# Changing a minibinder for a Bet v I family protein

The target is a Bet v I/Major latex protein domain-containing protein: MPVFGRLETEVAAKAPAYKFHEVNSKRIHETAKICPKYFQKIDLKEGEWGGEGSVTCWYFVIDGKAVMSREILEKVDNENQSVTYNVIGGVLKETYQSFKFIVQAIPKDEGSLVRWTLIYEKLNVDVPDPNAMLQFGTDVTAEIDAYLTQEELEKKTIA

The starting design is an 89-residue minibinder: MKNKIGKWVFLAQVKNISKEDFKKLKKVVEKYVDNVTWEESPKKGIKNYSGEKEVTKKEAEKLYKELEKELKKEFPQYEIKVFLFEVLQ

In silico complex, binder last:
Amino acid sequence: MPVFGRLETEVAAKAPAYKFHEVNSKRIHETAKICPKYFQKIDLKEGEWGGEGSVTCWYFVIDGKAVMSREILEKVDNENQSVTYNVIGGVLKETYQSFKFIVQAIPKDEGSLVRWTLIYEKLNVDVPDPNAMLQFGTDVTAEIDAYLTQEELEKKTIA
Amino acid sequence: MKNKIGKWVFLAQVKNISKEDFKKLKKVVEKYVDNVTWEESPKKGIKNYSGEKEVTKKEAEKLYKELEKELKKEFPQYEIKVFLFEVLQ
């Protein structure tokens, strides 16, 4: 029996969708600066920042634990403002045979909706669903939203 | 394996530190870890030094405790956090 799972959540945000997509694609190298509460260090190991096929190592805190993840940026879909990360090493590979994150920024009349989709295969039936990672996605989105909103206010003040 | 040499990343994070004290903080961090680099989040008032060490887990934990203790002793006016990451394959 396959031990596959899928979790999804949507987070309402004040910043426009294209700004979230920028953070998740071409501003990846700024993530520890934008979201320092959760991401402490991000290293580029192969390819270019924001390039499909690039490999990055993410050093972050979840549930009070300092952990790392090695990920391939598998797809950048600029038309749909979506990115797909494939986890190839680190903490998640200790309990999951496969694990992907899909993050899509969806425009709304005001602000945006950020959709996180986790697609995974558990190593065994005793592995819990990754609700902590889903909650982490929600918390990260709120932190990025606060940063982008402040960034927008500063641009208006200068202009 | 308890005595296996691993790669460990140390990150010393501090809020609202002056440029001069940040330079002094680097000198303390360099006593414990190698290849020290820095970055900052100016809008959040956060600055970091990160470095690495290839040691056993027990040695890494000892270095971590000693670094945190010395940083808090030398810079008691600042909010300082030290993180220890095991680099996994």
């Amino acid at each position: 029996m396959p031990v596959f799972g899928r979790l999804e959540t949507e987070v309402a945000a004040k910043a426009p969708a294209y700004k979230f997509h920028e953070v998740n694609s071409k501003r990846i190298h700024e993530t520890a600066k934008i979201c320092p509460k959760y991401f402490q260090k991000i290293d580029l190991k192969e390819g270019e920042w924001g390039g499909e096929g690039s490999v990055t190592c993410w050093y972050f805190v979840i549930d009070g634990k300092a952990v790392m993840s090695r990920e391939i940026l598998e797809k950048v879909d600029n038309e749909n403002q979506s990115v797909t990360y494939n986890v190839i090493g680190g903490v998640l590979k200790e309990t999951y045979q496969s694990f992907k994150f899909i993050v899509q920024a969806i425009p709304k009349d005001e602000g945006s909706l950020v959709r996180w989709t986790l697609i995974y295969e558990k190593l065994n039936v005793d592995v819990p669903d990754p609700n902590a990672m889903l909650q982490f996605g929600t918390d990260v989105t709120a932190e990025i939203d606060a940063y982008l909103t402040q960034e927008e206010l500063e641009k208006k003040t200068i202009a | 394996m308890k005595n296996k040499i691993g790669k460990w990343v140390f990150l010393a994070q501090v809020k609202n530190i002056s440029k001069e004290d940040f330079k002094k903080l680097k000198k303390v961090v360099e006593k414990y870890v190698d290849n020290v680099t820095w970055e900052e989040s100016p809008k959040k008032g956060i600055k970091n030094y990160s470095g690495e060490k290839e040691v056993t887990k027990k040695e890494a934990e000892k270095l971590y405790k000693e670094l945190e203790k010395e940083l808090k002793k030398e810079f008691p006016q600042y909010e300082i956090k030290v993180f220890l990451f095991e680099v996994l394959q």

The binder's strands rest against target strands carrying Gln40, Lys41, Tyr59 and Val61. Its contacts also extend to the target's Pro36 and Tyr147, while its tail lies along target Arg70 and Gly90.

Structures and outcomes alike are computed, not measured, with each effect inferred from the modelled interface. Each variant is compared with the parent sequence, the best design so far.

## Alanine in place of Ser41

Binder Ser41, on the second strand, only grazes target Lys33. How does alanine here affect recognition of the target?

Prediction: Recognition improves greatly, and this variant becomes the parent sequence.

Ala41 nestles against target Lys33 and Pro36. A methyl group probably suits the proline ring and lysine's hydrocarbon stem better than a hydroxyl does. Elsewhere, binder Lys7 comes near the like-charged target Lys45.

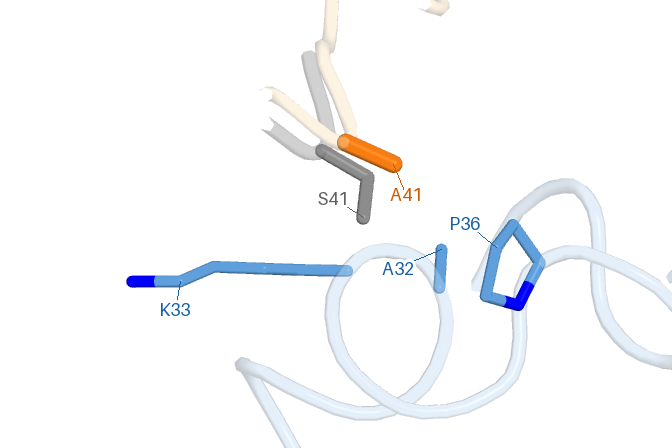
Alanine (orange) in place of Ser41 (gray), with target Ala32, Lys33 and Pro36 in blue. Here and below, any dashes link polar atoms that lie close in one sampled model; some don't hold up in repeat predictions, and the text doesn't count them.

## Arginine in place of Lys43

Binder Lys43, in a loop, leans on target Tyr147 and forms a salt bridge with Glu154. Does arginine make the binder stickier?

Prediction: No, far less sticky. The parent sequence keeps Lys43.

No reliable bound arrangement emerges. Since the positive charge is preserved, arginine's longer reach or broad, flat tip may be the problem.

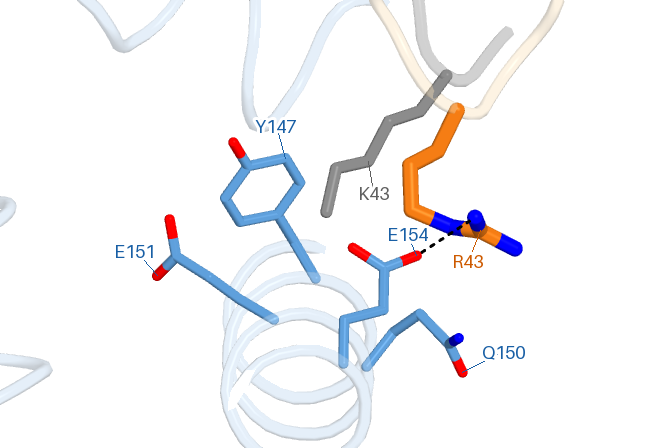
Arginine in place of Lys43, with target Tyr147, Glu151 and Glu154.

## Glutamate in place of Thr37, arginine in place of Lys43

Binder Thr37, on the second strand, brushes target Lys41, while binder Lys43 meets target Tyr147 and Glu154. Would glutamate and arginine, respectively, be expected to raise or lower binding?

Prediction: Lower it sharply, most likely. Neither change is kept.

The binder again cannot be placed with confidence. Arginine alone has the same effect, so this says little about the glutamate.

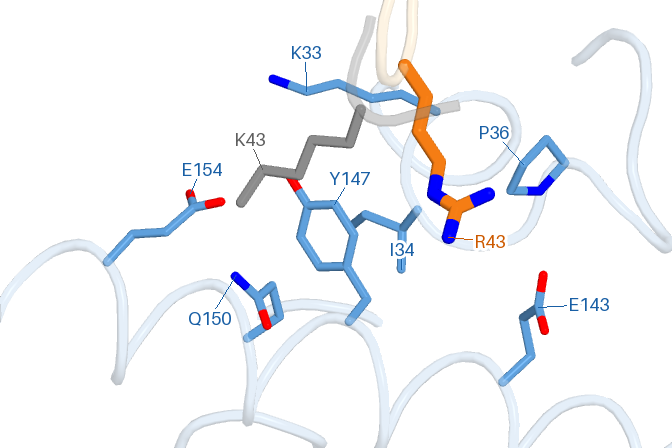
Arginine in place of Lys43 in this variant, with target residues including Tyr147 and Glu154.

## Glutamine in place of Glu86, isoleucine in place of Val87

Binder Glu86, on the fourth strand, skims target Met68. Its loop neighbour Val87 lightly touches target Tyr59, Met68 and Arg70. What do glutamine and isoleucine do to recognition?

Prediction: Recognition suffers badly, and both changes are dropped.

One change removes a charge and the other adds a carbon. With no trustworthy model of the complex, contacts cannot explain the loss, and neither change can be singled out.

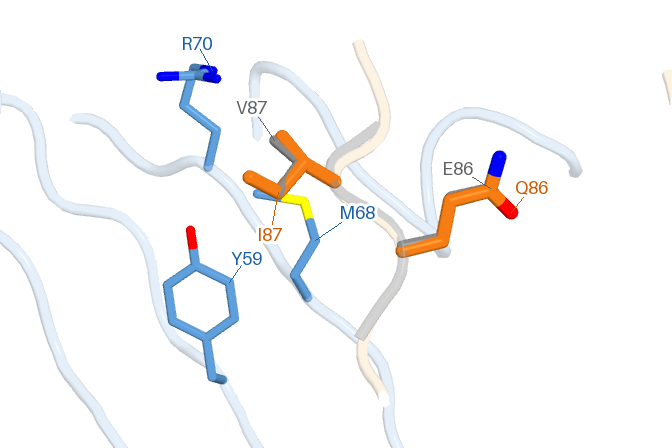
Glutamine in place of Glu86 and isoleucine in place of Val87, with target Tyr59, Met68 and Arg70.

## Tryptophan in place of Glu86

Binder Glu86 makes only that glancing contact with target Met68. Does a large aromatic tryptophan make the binder stickier?

Prediction: No, much less sticky. Glu86 stays.

The model finds no convincing way to seat the binder. Either the added bulk or the lost charge could be responsible.

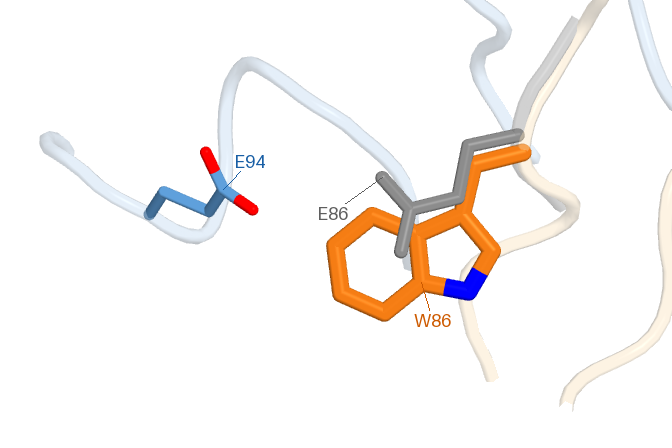
Tryptophan in place of Glu86, with target Glu94.

## Aspartate in place of Glu86

Aspartate keeps the charge of binder Glu86, near target Met68, on a shorter side chain. Should binding rise or fall?

Prediction: It most likely falls a long way. The parent sequence stands.

Asp86 still skims target Met68, but binder Gln89 loses its backbone hydrogen bond to target Gly90. Charge alone seems insufficient, and glutamate's particular shape may help position the tail.

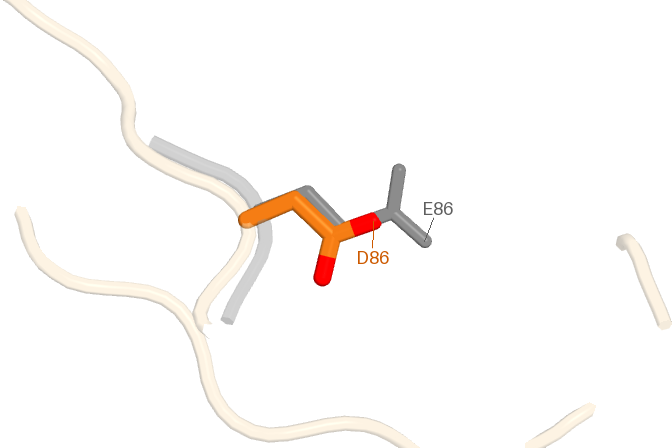
Aspartate in place of Glu86, with no target residue near enough to draw.

## Histidine in place of Lys44

Binder Lys44, in a loop, rests against target Pro36. How does histidine affect recognition?

Prediction: Recognition improves, and His44 joins the parent sequence.

Histidine contacts target Ile34, Pro36 and Tyr147 and hydrogen-bonds to the backbone of Lys33. Its compact ring plausibly fits among these residues better than a flexible lysine, while still offering polar atoms.

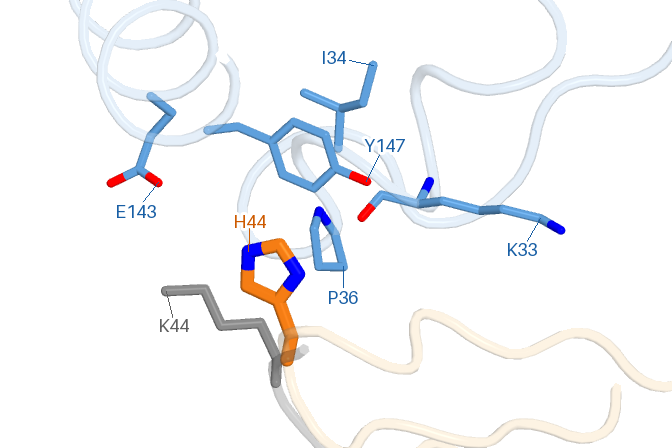
Histidine in place of Lys44, with target Lys33, Ile34, Pro36, Glu143 and Tyr147.

## Arginine in place of Gln13, leucine in place of His44

Binder Gln13, on the first strand, grazes target Pro36 and Gln40. Binder His44 has the packing and hydrogen bond just described. Do arginine and leucine make the binder stickier?

Prediction: No, far less sticky. Neither is carried forward.

There is no dependable complex to inspect. Leucine's side chain cannot hydrogen-bond, which may matter, but the arginine could equally be responsible.

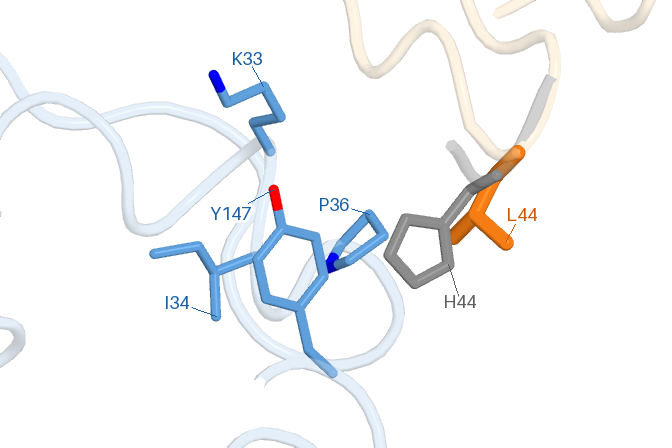
Leucine in place of His44, with target Lys33, Ile34, Pro36 and Tyr147.

## Glutamate in place of Thr37, arginine in place of Glu39

On the binder's second strand, Thr37 now has no consistent target contact, and Glu39 just reaches target Lys33. Would glutamate at 37 and arginine at 39 be expected to raise or lower binding?

Prediction: Raise it, most likely. Both enter the parent sequence.

Glu37 forms a salt bridge with target Lys41, and Arg39 lies against the same lysine. Binder Pro42 gains contact with target Lys33, and binder Asn48 hydrogen-bonds to the backbone of target Gln40.

There are possible costs: Glu37 nears the like charge of target Asp43, Arg39 that of target Lys41, and binder His44 loses its bond to target Lys33. The gains apparently outweigh these, though neither change can take sole credit.

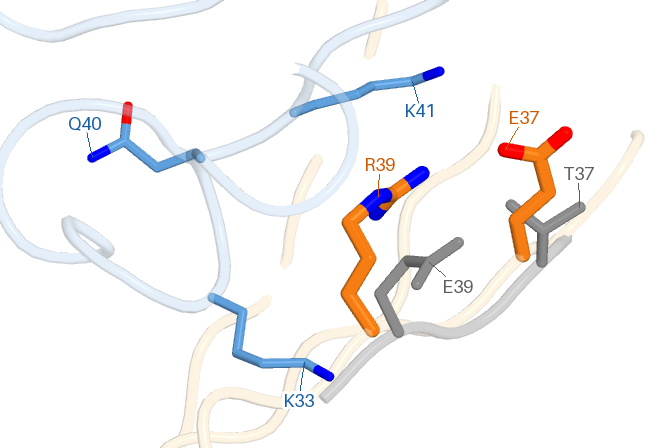
Glutamate in place of Thr37 and arginine in place of Glu39, with target Lys33, Gln40 and Lys41.

## Phenylalanine in place of Leu11

Binder Leu11, on the first strand, sits against target Gln40. What does the larger phenylalanine do to recognition?

Prediction: Recognition suffers greatly, so Leu11 remains.

Phe11 still meets target Gln40, and binder His44 gains a hydrogen bond to target Ile34's backbone. However, binder Val9 and Glu37 lose their packing and salt bridge with target Lys41, and binder Asn48 loses its hydrogen bond. The ring may wedge neighbouring contacts apart.

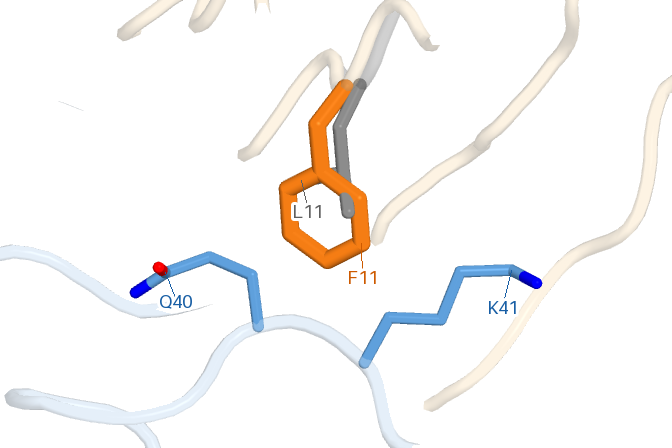
Phenylalanine in place of Leu11, with target Gln40 and Lys41.

## Lysine in place of His44

Binder His44 now lies against target Pro36 and Tyr147 and hydrogen-bonds to Glu143. Does restoring lysine make the binder stickier?

Prediction: No, much less sticky. Histidine is retained.

Lys44 touches target Pro36 and forms a salt bridge with Glu143, but misses Tyr147. Binder Val9 loses its packing against target Lys41, and binder Asn48 its hydrogen bond. The ring's fit appears to be worth more than a charge pair.

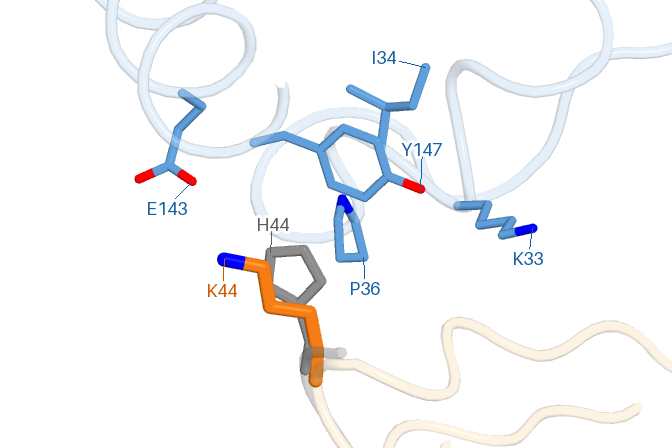
Lysine in place of His44, with target Pro36, Glu143 and Tyr147.

## Serine in place of Gln89

Gln89, at the binder's tip, shares a backbone-to-backbone hydrogen bond with target Gly90. Would serine be expected to raise or lower binding?

Prediction: Neither; binding likely stays about the same. The parent sequence keeps Gln89.

Ser89 makes the same bond, and binder Phe83 gains contact with target Ala66. The swap is probably tolerated because the bond uses no side-chain atoms.

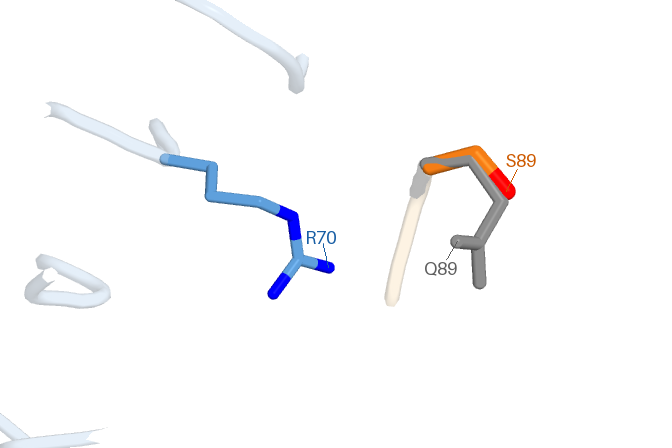
Serine in place of Gln89, with target Arg70.

## Leucine in place of Arg39

Binder Arg39 lies against target Lys41, and both are positive. How does an uncharged leucine affect recognition?

Prediction: Recognition suffers, and Arg39 stays.

Leu39 settles against target Ala32 instead, and binder Asn48 loses its hydrogen bond to target Gln40. The contacts that arginine supports seem to outweigh any repulsion.

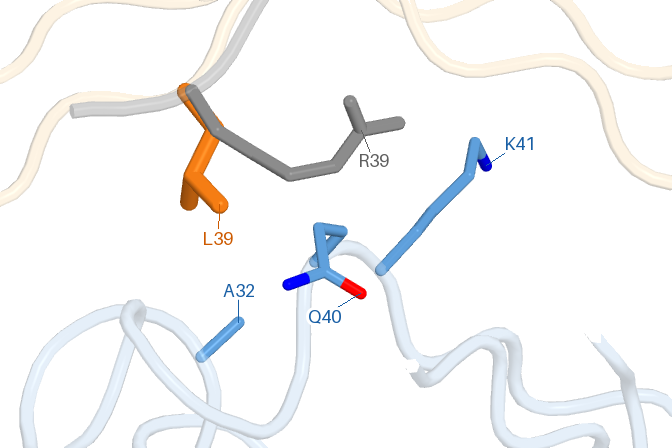
Leucine in place of Arg39, with target Ala32, Gln40 and Lys41.

## Tyrosine in place of Arg39, glutamine in place of Ala41

Binder Arg39 contacts target Lys41, while binder Ala41 tucks against target Lys33 and Pro36. Do tyrosine and glutamine make the binder stickier?

Prediction: No, far less sticky. Both are discarded.

Tyr39 hydrogen-bonds to the target backbone at Gln40, and Gln41 does so at Ala32 while keeping alanine's partners. Yet target Lys41 loses its packing with binder Val9 and its salt bridge with binder Glu37, which also leaves target Asp43. The new bonds apparently cannot compensate, though the two changes cannot be judged separately.

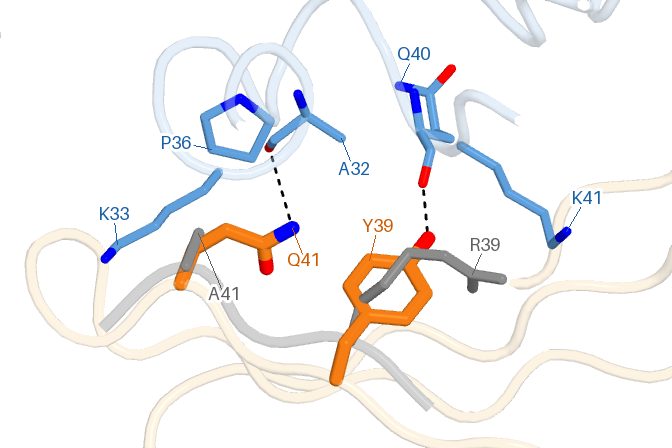
Tyrosine in place of Arg39 and glutamine in place of Ala41, with target Ala32, Lys33, Pro36, Gln40 and Lys41.

## Leucine in place of Asn48

Binder Asn48, on the third strand, hydrogen-bonds to the backbone of target Gln40. Would leucine be expected to raise or lower binding?

Prediction: Lower it, most likely. Asn48 is kept.

Leu48 merely brushes target Gln40. Target Lys41 gains contact with binder Leu11 but loses binder Val9 and the salt bridge to Glu37, which also leaves target Asp43. Asparagine's amide probably helps align the two surfaces in a way that nonpolar leucine cannot.

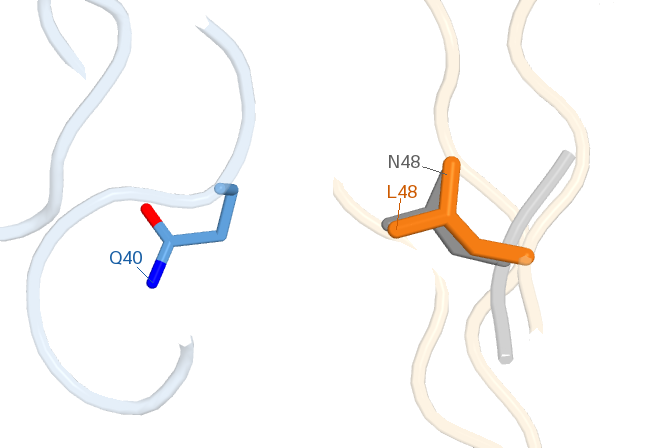
Leucine in place of Asn48, with target Gln40.

## What this target wants from a binder

The best design has alanine in place of Ser41, histidine in place of Lys44, glutamate in place of Thr37 and arginine in place of Glu39. It is predicted to bind far better than the start, with a confidently modelled interface.

Its sequence is: MKNKIGKWVFLAQVKNISKEDFKKLKKVVEKYVDNVEWREAPKHGIKNYSGEKEVTKKEAEKLYKELEKELKKEFPQYEIKVFLFEVLQ

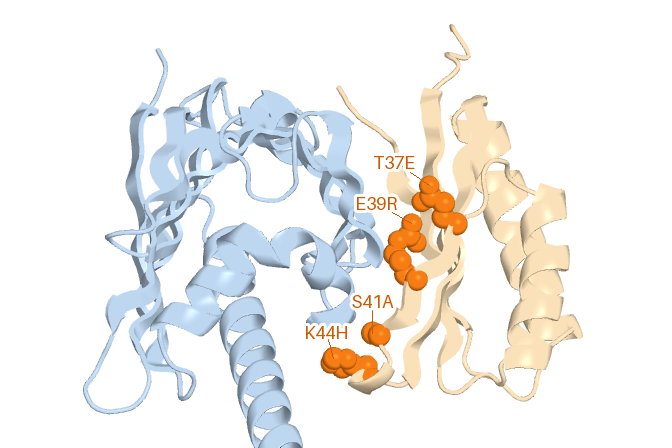
The final complex, with the target pale blue, the binder pale orange and the changed side chains as orange spheres.

The predictions favor small, nonpolar alanine at binder position 41, against target Lys33 and Pro36. In the adjoining loop, they favor lysine at 43, paired with target Glu154, and histidine's compact polar ring at 44, against target Pro36 and Tyr147.

Around target Gln40 and Lys41, they favor binder Glu37 together with Arg39, hydrogen-bonding Asn48 and moderately sized Leu11. Binder Val9, Phe83 and Phe85 supply nonpolar packing, although no variant tests them. The binder's Leu88 and Gln89 hold target Arg70 and Gly90 through backbone hydrogen bonds, and serine serves about as well at 89.

In the binder, the predictions argue against arginine at 43, lysine at 44, phenylalanine at 11, and leucine at 39 or 48. They also discourage replacing Glu86, even though it hardly meets the target.